# A helical minibinder against a PilZ domain: edits at the interface

A binder for this site has to cover exposed aromatic and aliphatic side chains on a set of β-strands while accommodating the acidic and basic groups around them. The target was a PilZ domain-containing protein from an unclassified Candidatus Omnitrophota bacterium, and the binder was a helical protein of 66 residues.

Target sequence: MWAGIDRRKFPRVNYKCLIYIKTKDSAKTISTDTENIGVGGICVILDEDLGLFRGVNVELSVGEGENSSIKCSGTVVWVVKKRPVRERTAMRYDTGIEFVDIAPEGKEIISEIVENQLKQTDL

Starting binder sequence: DEEEEVSLEDLLEFYYENEDILRKKLGSEMADRIRRYMYEYPDEFDNNQIRYEIMKYLRKVVEANQ

This is the structural model for those sequences.
Amino acid sequence: MWAGIDRRKFPRVNYKCLIYIKTKDSAKTISTDTENIGVGGICVILDEDLGLFRGVNVELSVGEGENSSIKCSGTVVWVVKKRPVRERTAMRYDTGIEFVDIAPEGKEIISEIVENQLKQTDL
Amino acid sequence: DEEEEVSLEDLLEFYYENEDILRKKLGSEMADRIRRYMYEYPDEFDNNQIRYEIMKYLRKVVEANQ
């Protein structure tokens, strides 16, 4: 029975912050900005396909101070390949990553960002 | 290049019709995570291209079992 699906459980907001992504199979670290962020995950645009439903480690730089980063595992939950806008540019991969085992304090930080951004975007 | 229309309800129906196979191939934790993502982030699933890519992946997992 599919009735009663709650479609507004975890909103996401447009918010750019520095993110470091490392696949569990590689020593290489990808550094970019998020396109959006929510309590359960983020969206980024990458120049490589990380692989749908593959595991990653992420670090988000979301503030100032000594505890300005959030580290957790993540799962790639969608990848959408886009054609390059210009010739000789890298392929674009719109990538959704769901956080796995994010600590409660990390969730609280992201929740505050989301709440603040929703108030601003309504204007 | 043309992607078929895939609704969120189509994804959920396919998931539940094939849940046993998906759990065997992906493991129960991954299968649950895929399902939970559809419920917890419905705004992402307003995008047909996302729904299409997930459906394509799930179909491949089910077909590889057979």

All structures and all shifts in binding were computational predictions, untested by experiment. Each mutant was made from, and compared with, the working design, meaning the best one up to that point. Residues below belong to the binder unless marked as the target's.

## Helix 3 and its neighbouring helices

The first mutant, Y to F at position 16 with E to A at position 44, was predicted to destabilize the complex. Y16 had no steady contact, whereas E44 in helix 3 formed a salt bridge with target R12 and lay against target W78. Alanine cannot form that bridge, a possible cause, although the mutant could not be placed reliably.

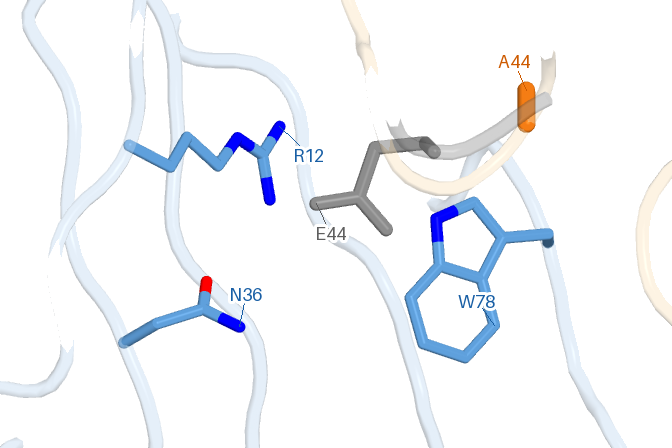
E to A at position 44, overlaid on the earlier pose near target R12, N36 and W78, with the old side chain gray, the new one orange and target residues blue. Here and below, any dashes link polar atoms that lie close in one sampled model; only those that persist from model to model count as bonds in the text.

Changing M to I at position 30 and P to A at position 42 was also predicted to be destabilizing. M30 in helix 2 had rested on target F53 and T75, and P42 on target R7. Branched isoleucine may lack methionine's reach, but the binding geometry was too uncertain to tell.

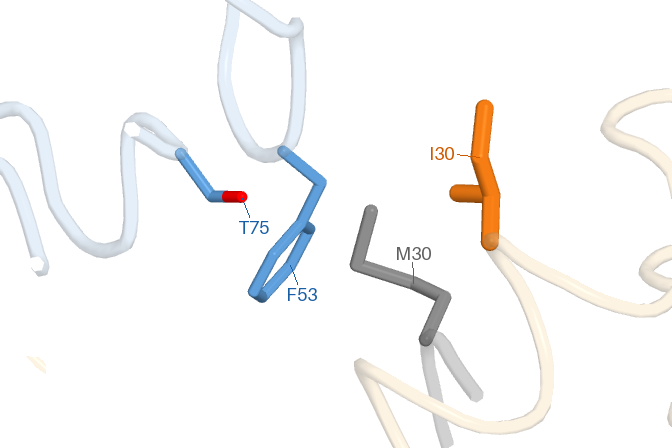
M to I at position 30, with target F53 and T75.

Destabilization was again predicted for E to D at position 44 with I to K at position 54. Aspartate shortened the acid that had reached target R12, and lysine put a charge where I54 in helix 4 had covered target F53. Either could have been costly, and no dependable pose emerged.

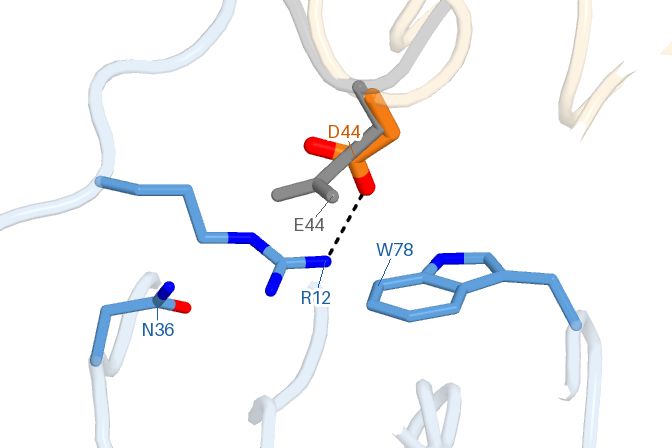
E to D at position 44, with target R12, N36 and W78.

## Helix 4 and the face of helix 2

I to V at position 50, together with E to R at position 53, was predicted to stabilize the complex greatly. V50 kept isoleucine's contact with target W78. E53 had only grazed target L52 and V79, whereas R53 lay along target V79 and formed a salt bridge with target D49. Replacing an acid with a base near that aspartate probably helped, though the binder also shifted, bringing Y41 onto target V77 and W78 and separating E44 from target R12. This mutant became the working design.

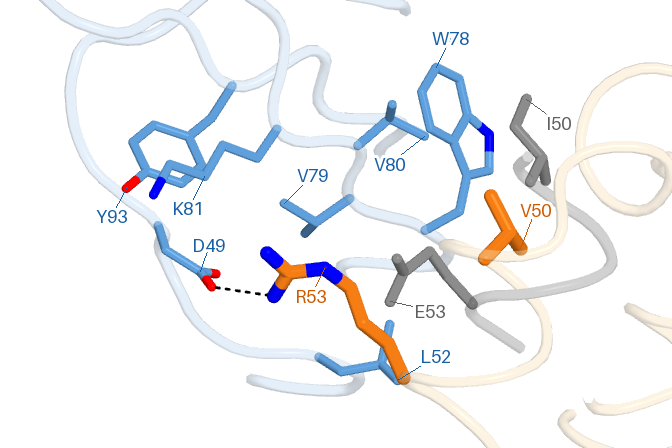
E to R at position 53 and I to V at position 50, with target D49, L52, W78 and V79.

A large predicted destabilization followed R to L at position 53 with N to D at position 65. N65 had no steady contact, so the likelier cause was leucine's inability to pair with target D49. The mutant's placement was unresolved.

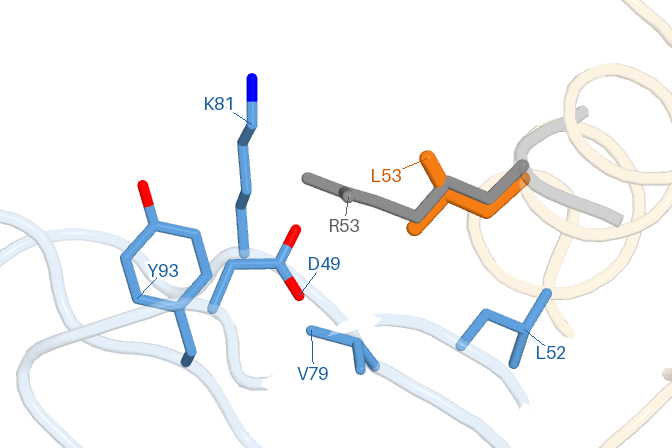
R to L at position 53, with target D49, L52 and V79.

The mutant with R to L at position 33 and I to M at position 34 was predicted to destabilize the complex. L33 reached target F53 but gave up arginine's hydrogen bond to target T75 and salt bridge with target E98. M34 lost isoleucine's contact with target F53, and I54 left that ring too. The new nonpolar contact apparently did not repay these losses.

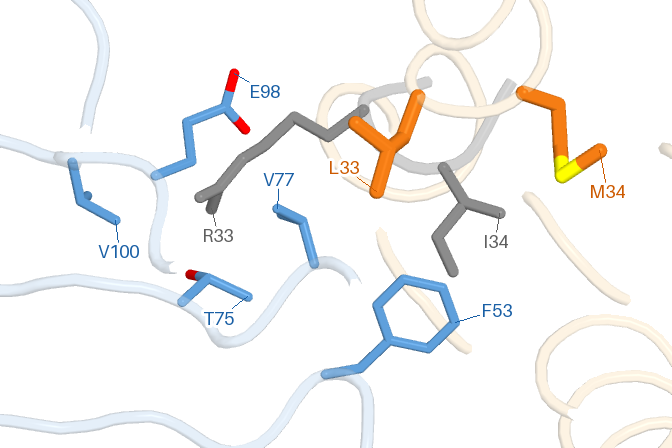
R to L at position 33 and I to M at position 34, with target F53, T75 and E98.

Pairing L to F at position 12 with R to Y at position 53 was predicted to be strongly destabilizing. L12 had no steady contact in the working design. No reliable pose was found, but tyrosine, like leucine, lacks the charge to bridge to target D49, which suggested that bulk could not replace it.

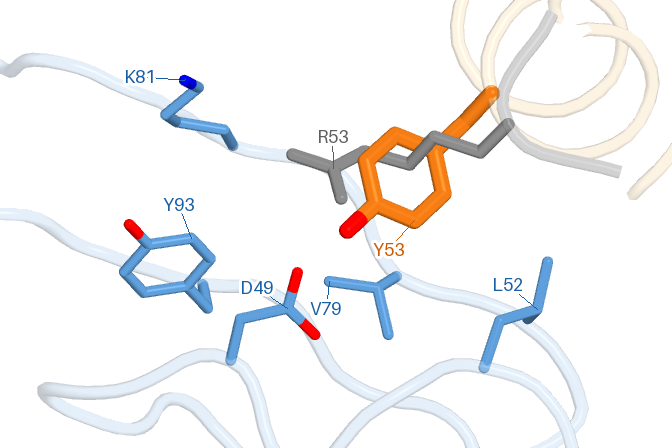
R to Y at position 53, with target D49, L52 and V79.

## Contacts with the target's N-terminal segment

M to L at position 30 with Y to I at position 39 was predicted to destabilize the complex severely. Leucine, like methionine in this pose, only brushed target F53 and T75, while I39 lost tyrosine's contact with target W2. The binder moved, breaking the hydrogen bonds from R33 to target T75 and from Y37 to target E98. Restoration of the bridge from E44 to target R12 apparently did not compensate.

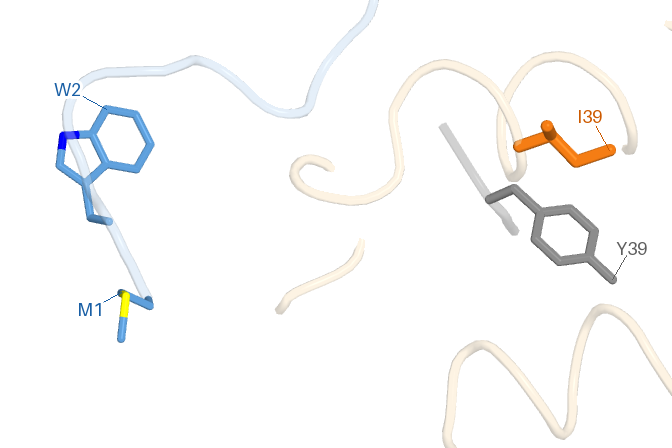
Y to I at position 39, with target M1 and W2.

For L to F at position 12 with Y to W at position 39, the predicted destabilization was also large. Position 12 stayed clear of the target and W39 still met target W2, although Y41 lost target W78. These contacts did not account for so large an effect.

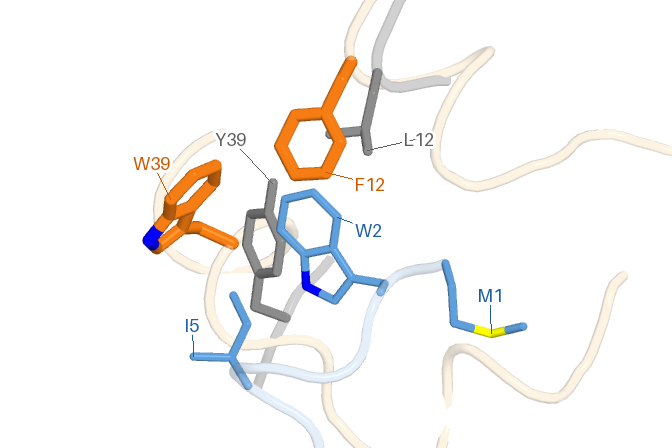
Y to W at position 39 and L to F at position 12, with target M1, W2 and I5.

Y to D at position 16 with P to E at position 42 was predicted to stabilize the complex. Neither new acid touched the target steadily, and proline's contact with target R7 was lost, while Y57 gained one with target L52. Longer-range attraction to the target's basic N-terminal segment may have contributed, but direct contacts left the gain largely unexplained. Both edits were carried forward.

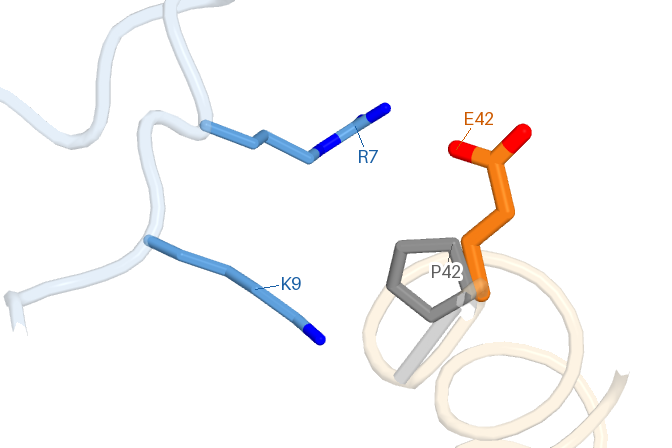
P to E at position 42, with target R7 and K9.

## Helix 2 and the region around helix 3

Substituting R to Q at position 36 and N to A at position 47 was predicted to destabilize the complex markedly. R36 had formed a salt bridge with target E98, while the loop residue N47 scarcely reached target V80. Loss of the positive charge was a plausible cause, though the mutant's pose was uncertain.

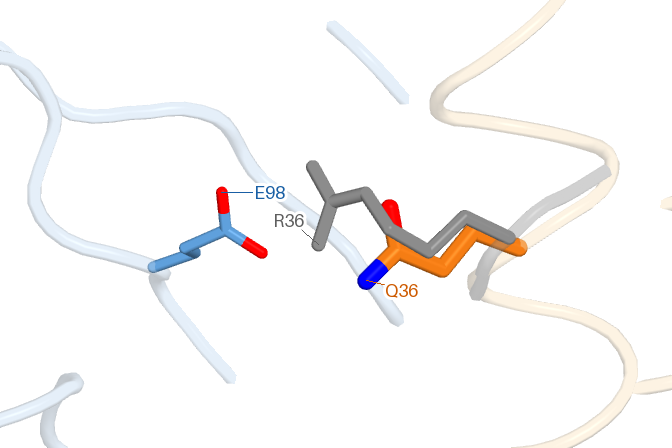
R to Q at position 36, overlaid on the earlier pose, with target E98.

E to Y at position 40 with Y to F at position 41 was predicted to be destabilizing. Y40 removed an acid lying close to target E98 and settled against target W2 and A3. F41 kept tyrosine's contact with target W78 but lost target V77, and Y57 left target L52. The lost packing may have outweighed the relief of repulsion.

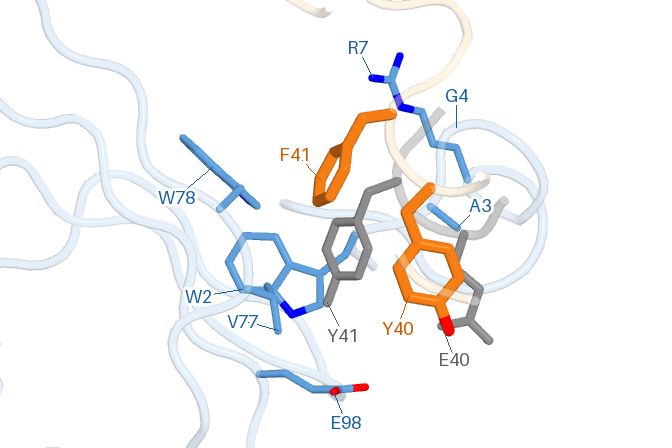
E to Y at position 40 and Y to F at position 41, with target W2, A3, V77, W78 and E98.

Strong destabilization was predicted for Y to V at position 41 with N to H at position 47. Neither new residue held a steady contact, and the binder shifted. Valine was probably too short to span target V77 and W78 as tyrosine had.

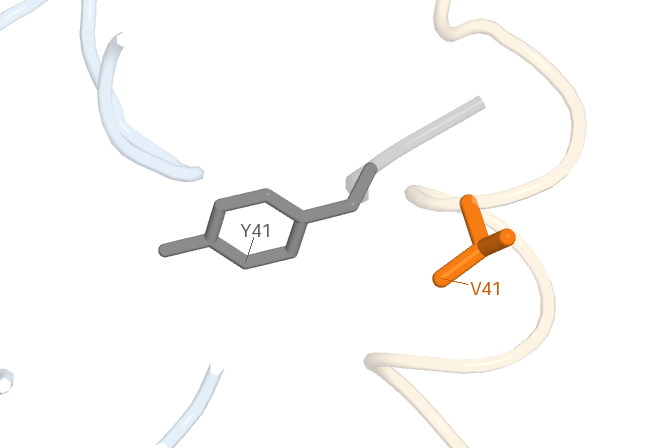
Y to V at position 41, with the old binder overlaid on the new pose and no target residue near enough to draw.

The combination of E to F at position 40 and E to K at position 42 was predicted to destabilize the complex. F40 traded the repulsion from target E98 for packing on target R7, and position 42 remained out of contact. Lysine may have been unwelcome near the basic segment, but the edits were not tested separately.

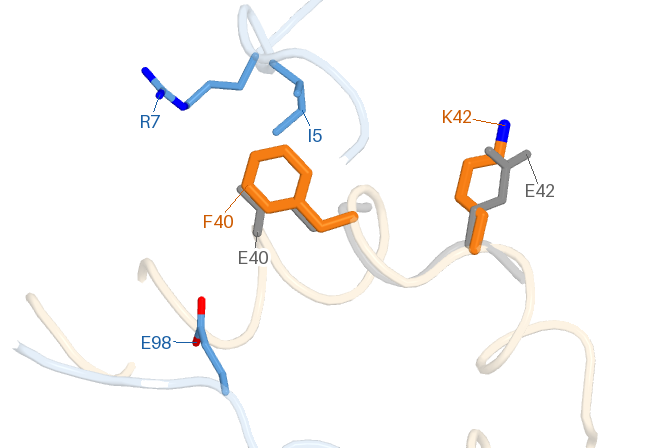
E to F at position 40 and E to K at position 42, with target I5, R7 and E98.

Predicted stability was essentially unchanged by D to E at position 43 with N to Q at position 47. Each edit added a methylene without changing charge. Position 43 stayed off the target and position 47 still skimmed target V80, so the working design was kept.

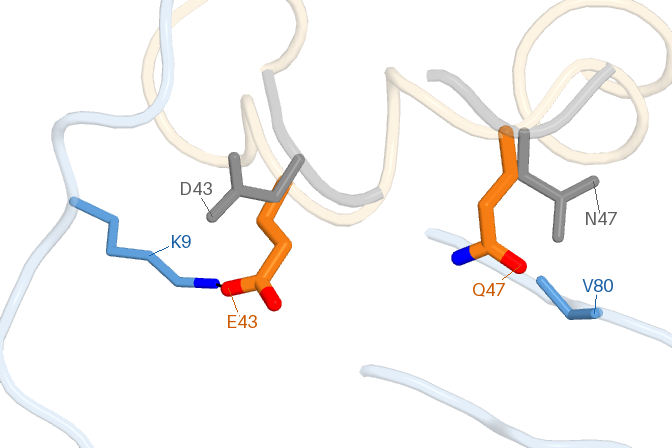
D to E at position 43 and N to Q at position 47, with target K9 and V80.

## Side chains near target W78 and E98

R to H at position 36 with V to F at position 50 was predicted to destabilize the complex greatly. Histidine, shorter and mostly neutral, lost the bridge to target E98. F50 still touched target W78, but its bulk may have driven the accompanying shift, in which Y57 left target L52.

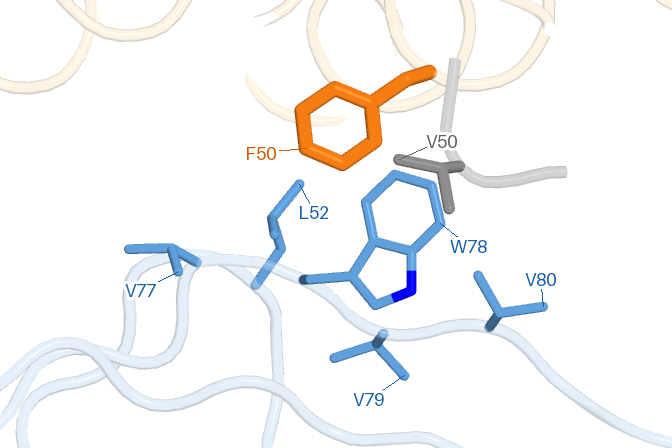
V to F at position 50, with target L52, V77, W78, V79 and V80.

A predicted destabilization came with E to P at position 40 and N to S at position 47. Neither new residue made steady contact. The binder moved, taking Y41 off target V77, E44 off target W78 and Y57 off target L52. Proline removed the repulsive acid but may have distorted the end of helix 2.

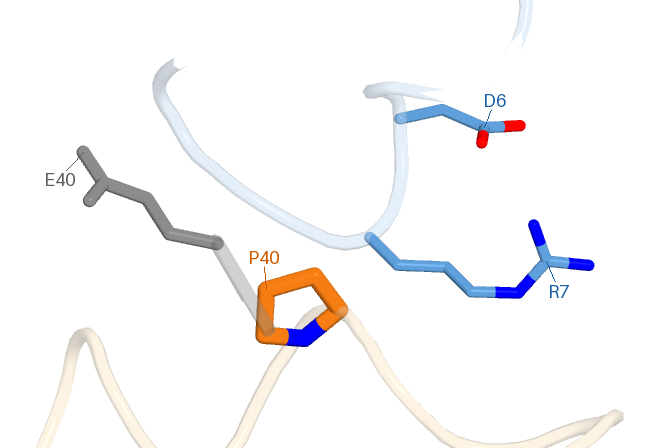
E to P at position 40, with the old binder overlaid on the new pose near target D6 and R7.

Y to T at position 37 with E to R at position 40 was predicted to stabilize the complex. R40 turned the repulsion from target E98 into a salt bridge, which tyrosine, phenylalanine and proline could not do. T37 kept target V77 but gave up tyrosine's contacts with target F53 and E98. M30 settled onto target F53 and T75, while V50 left target W78. The smaller threonine may have made room for arginine, so the credit belonged to the pair, and both edits were kept.

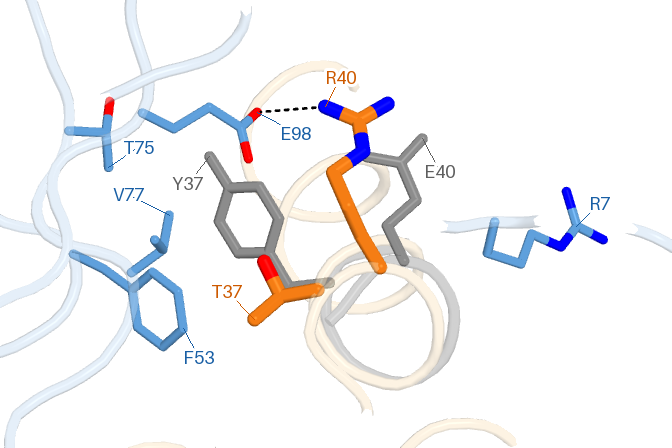
E to R at position 40 and Y to T at position 37, with target R7, F53, T75, V77 and E98.

## The complex as a whole

That mutant was the best overall, carrying D16, T37, R40, E42, V50 and R53. It had a confidently modelled interface and was predicted to form a far more stable complex than the starting binder.

Final binder sequence: DEEEEVSLEDLLEFYDENEDILRKKLGSEMADRIRRTMYRYEDEFDNNQVRYRIMKYLRKVVEANQ

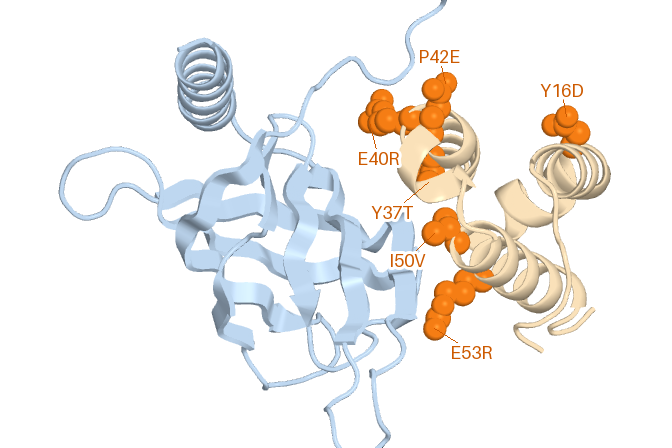
The final complex, with the target pale blue, the binder pale orange and side chains that differ from the start shown as orange spheres.

## What the target wants from a binder

The predictions favored nonpolar cover for the strands, with M30, I34, I54 and Y57 around target F53, and the ring of Y41 across target V77 and W78. Around this they favored long, complementary charges: R53 for target D49, R33 and R40 for target E98, and E44 for target R12. Small threonine at position 37 suited the arginine at 40. Q49 hydrogen-bonded to the backbone of target K81, and Y39 met the target's N-terminal segment.

Because edits came in pairs, preferences at single positions remained inferences. The predictions argued against acids facing target D49 or E98, and against replacing the arginines at 33, 36 or 53 with neutral residues, although R36 was not among the final contacts. They also disfavored shortening Y41 or E44, replacing Y39, and introducing bulk at 50, charge at 54 or proline at 40.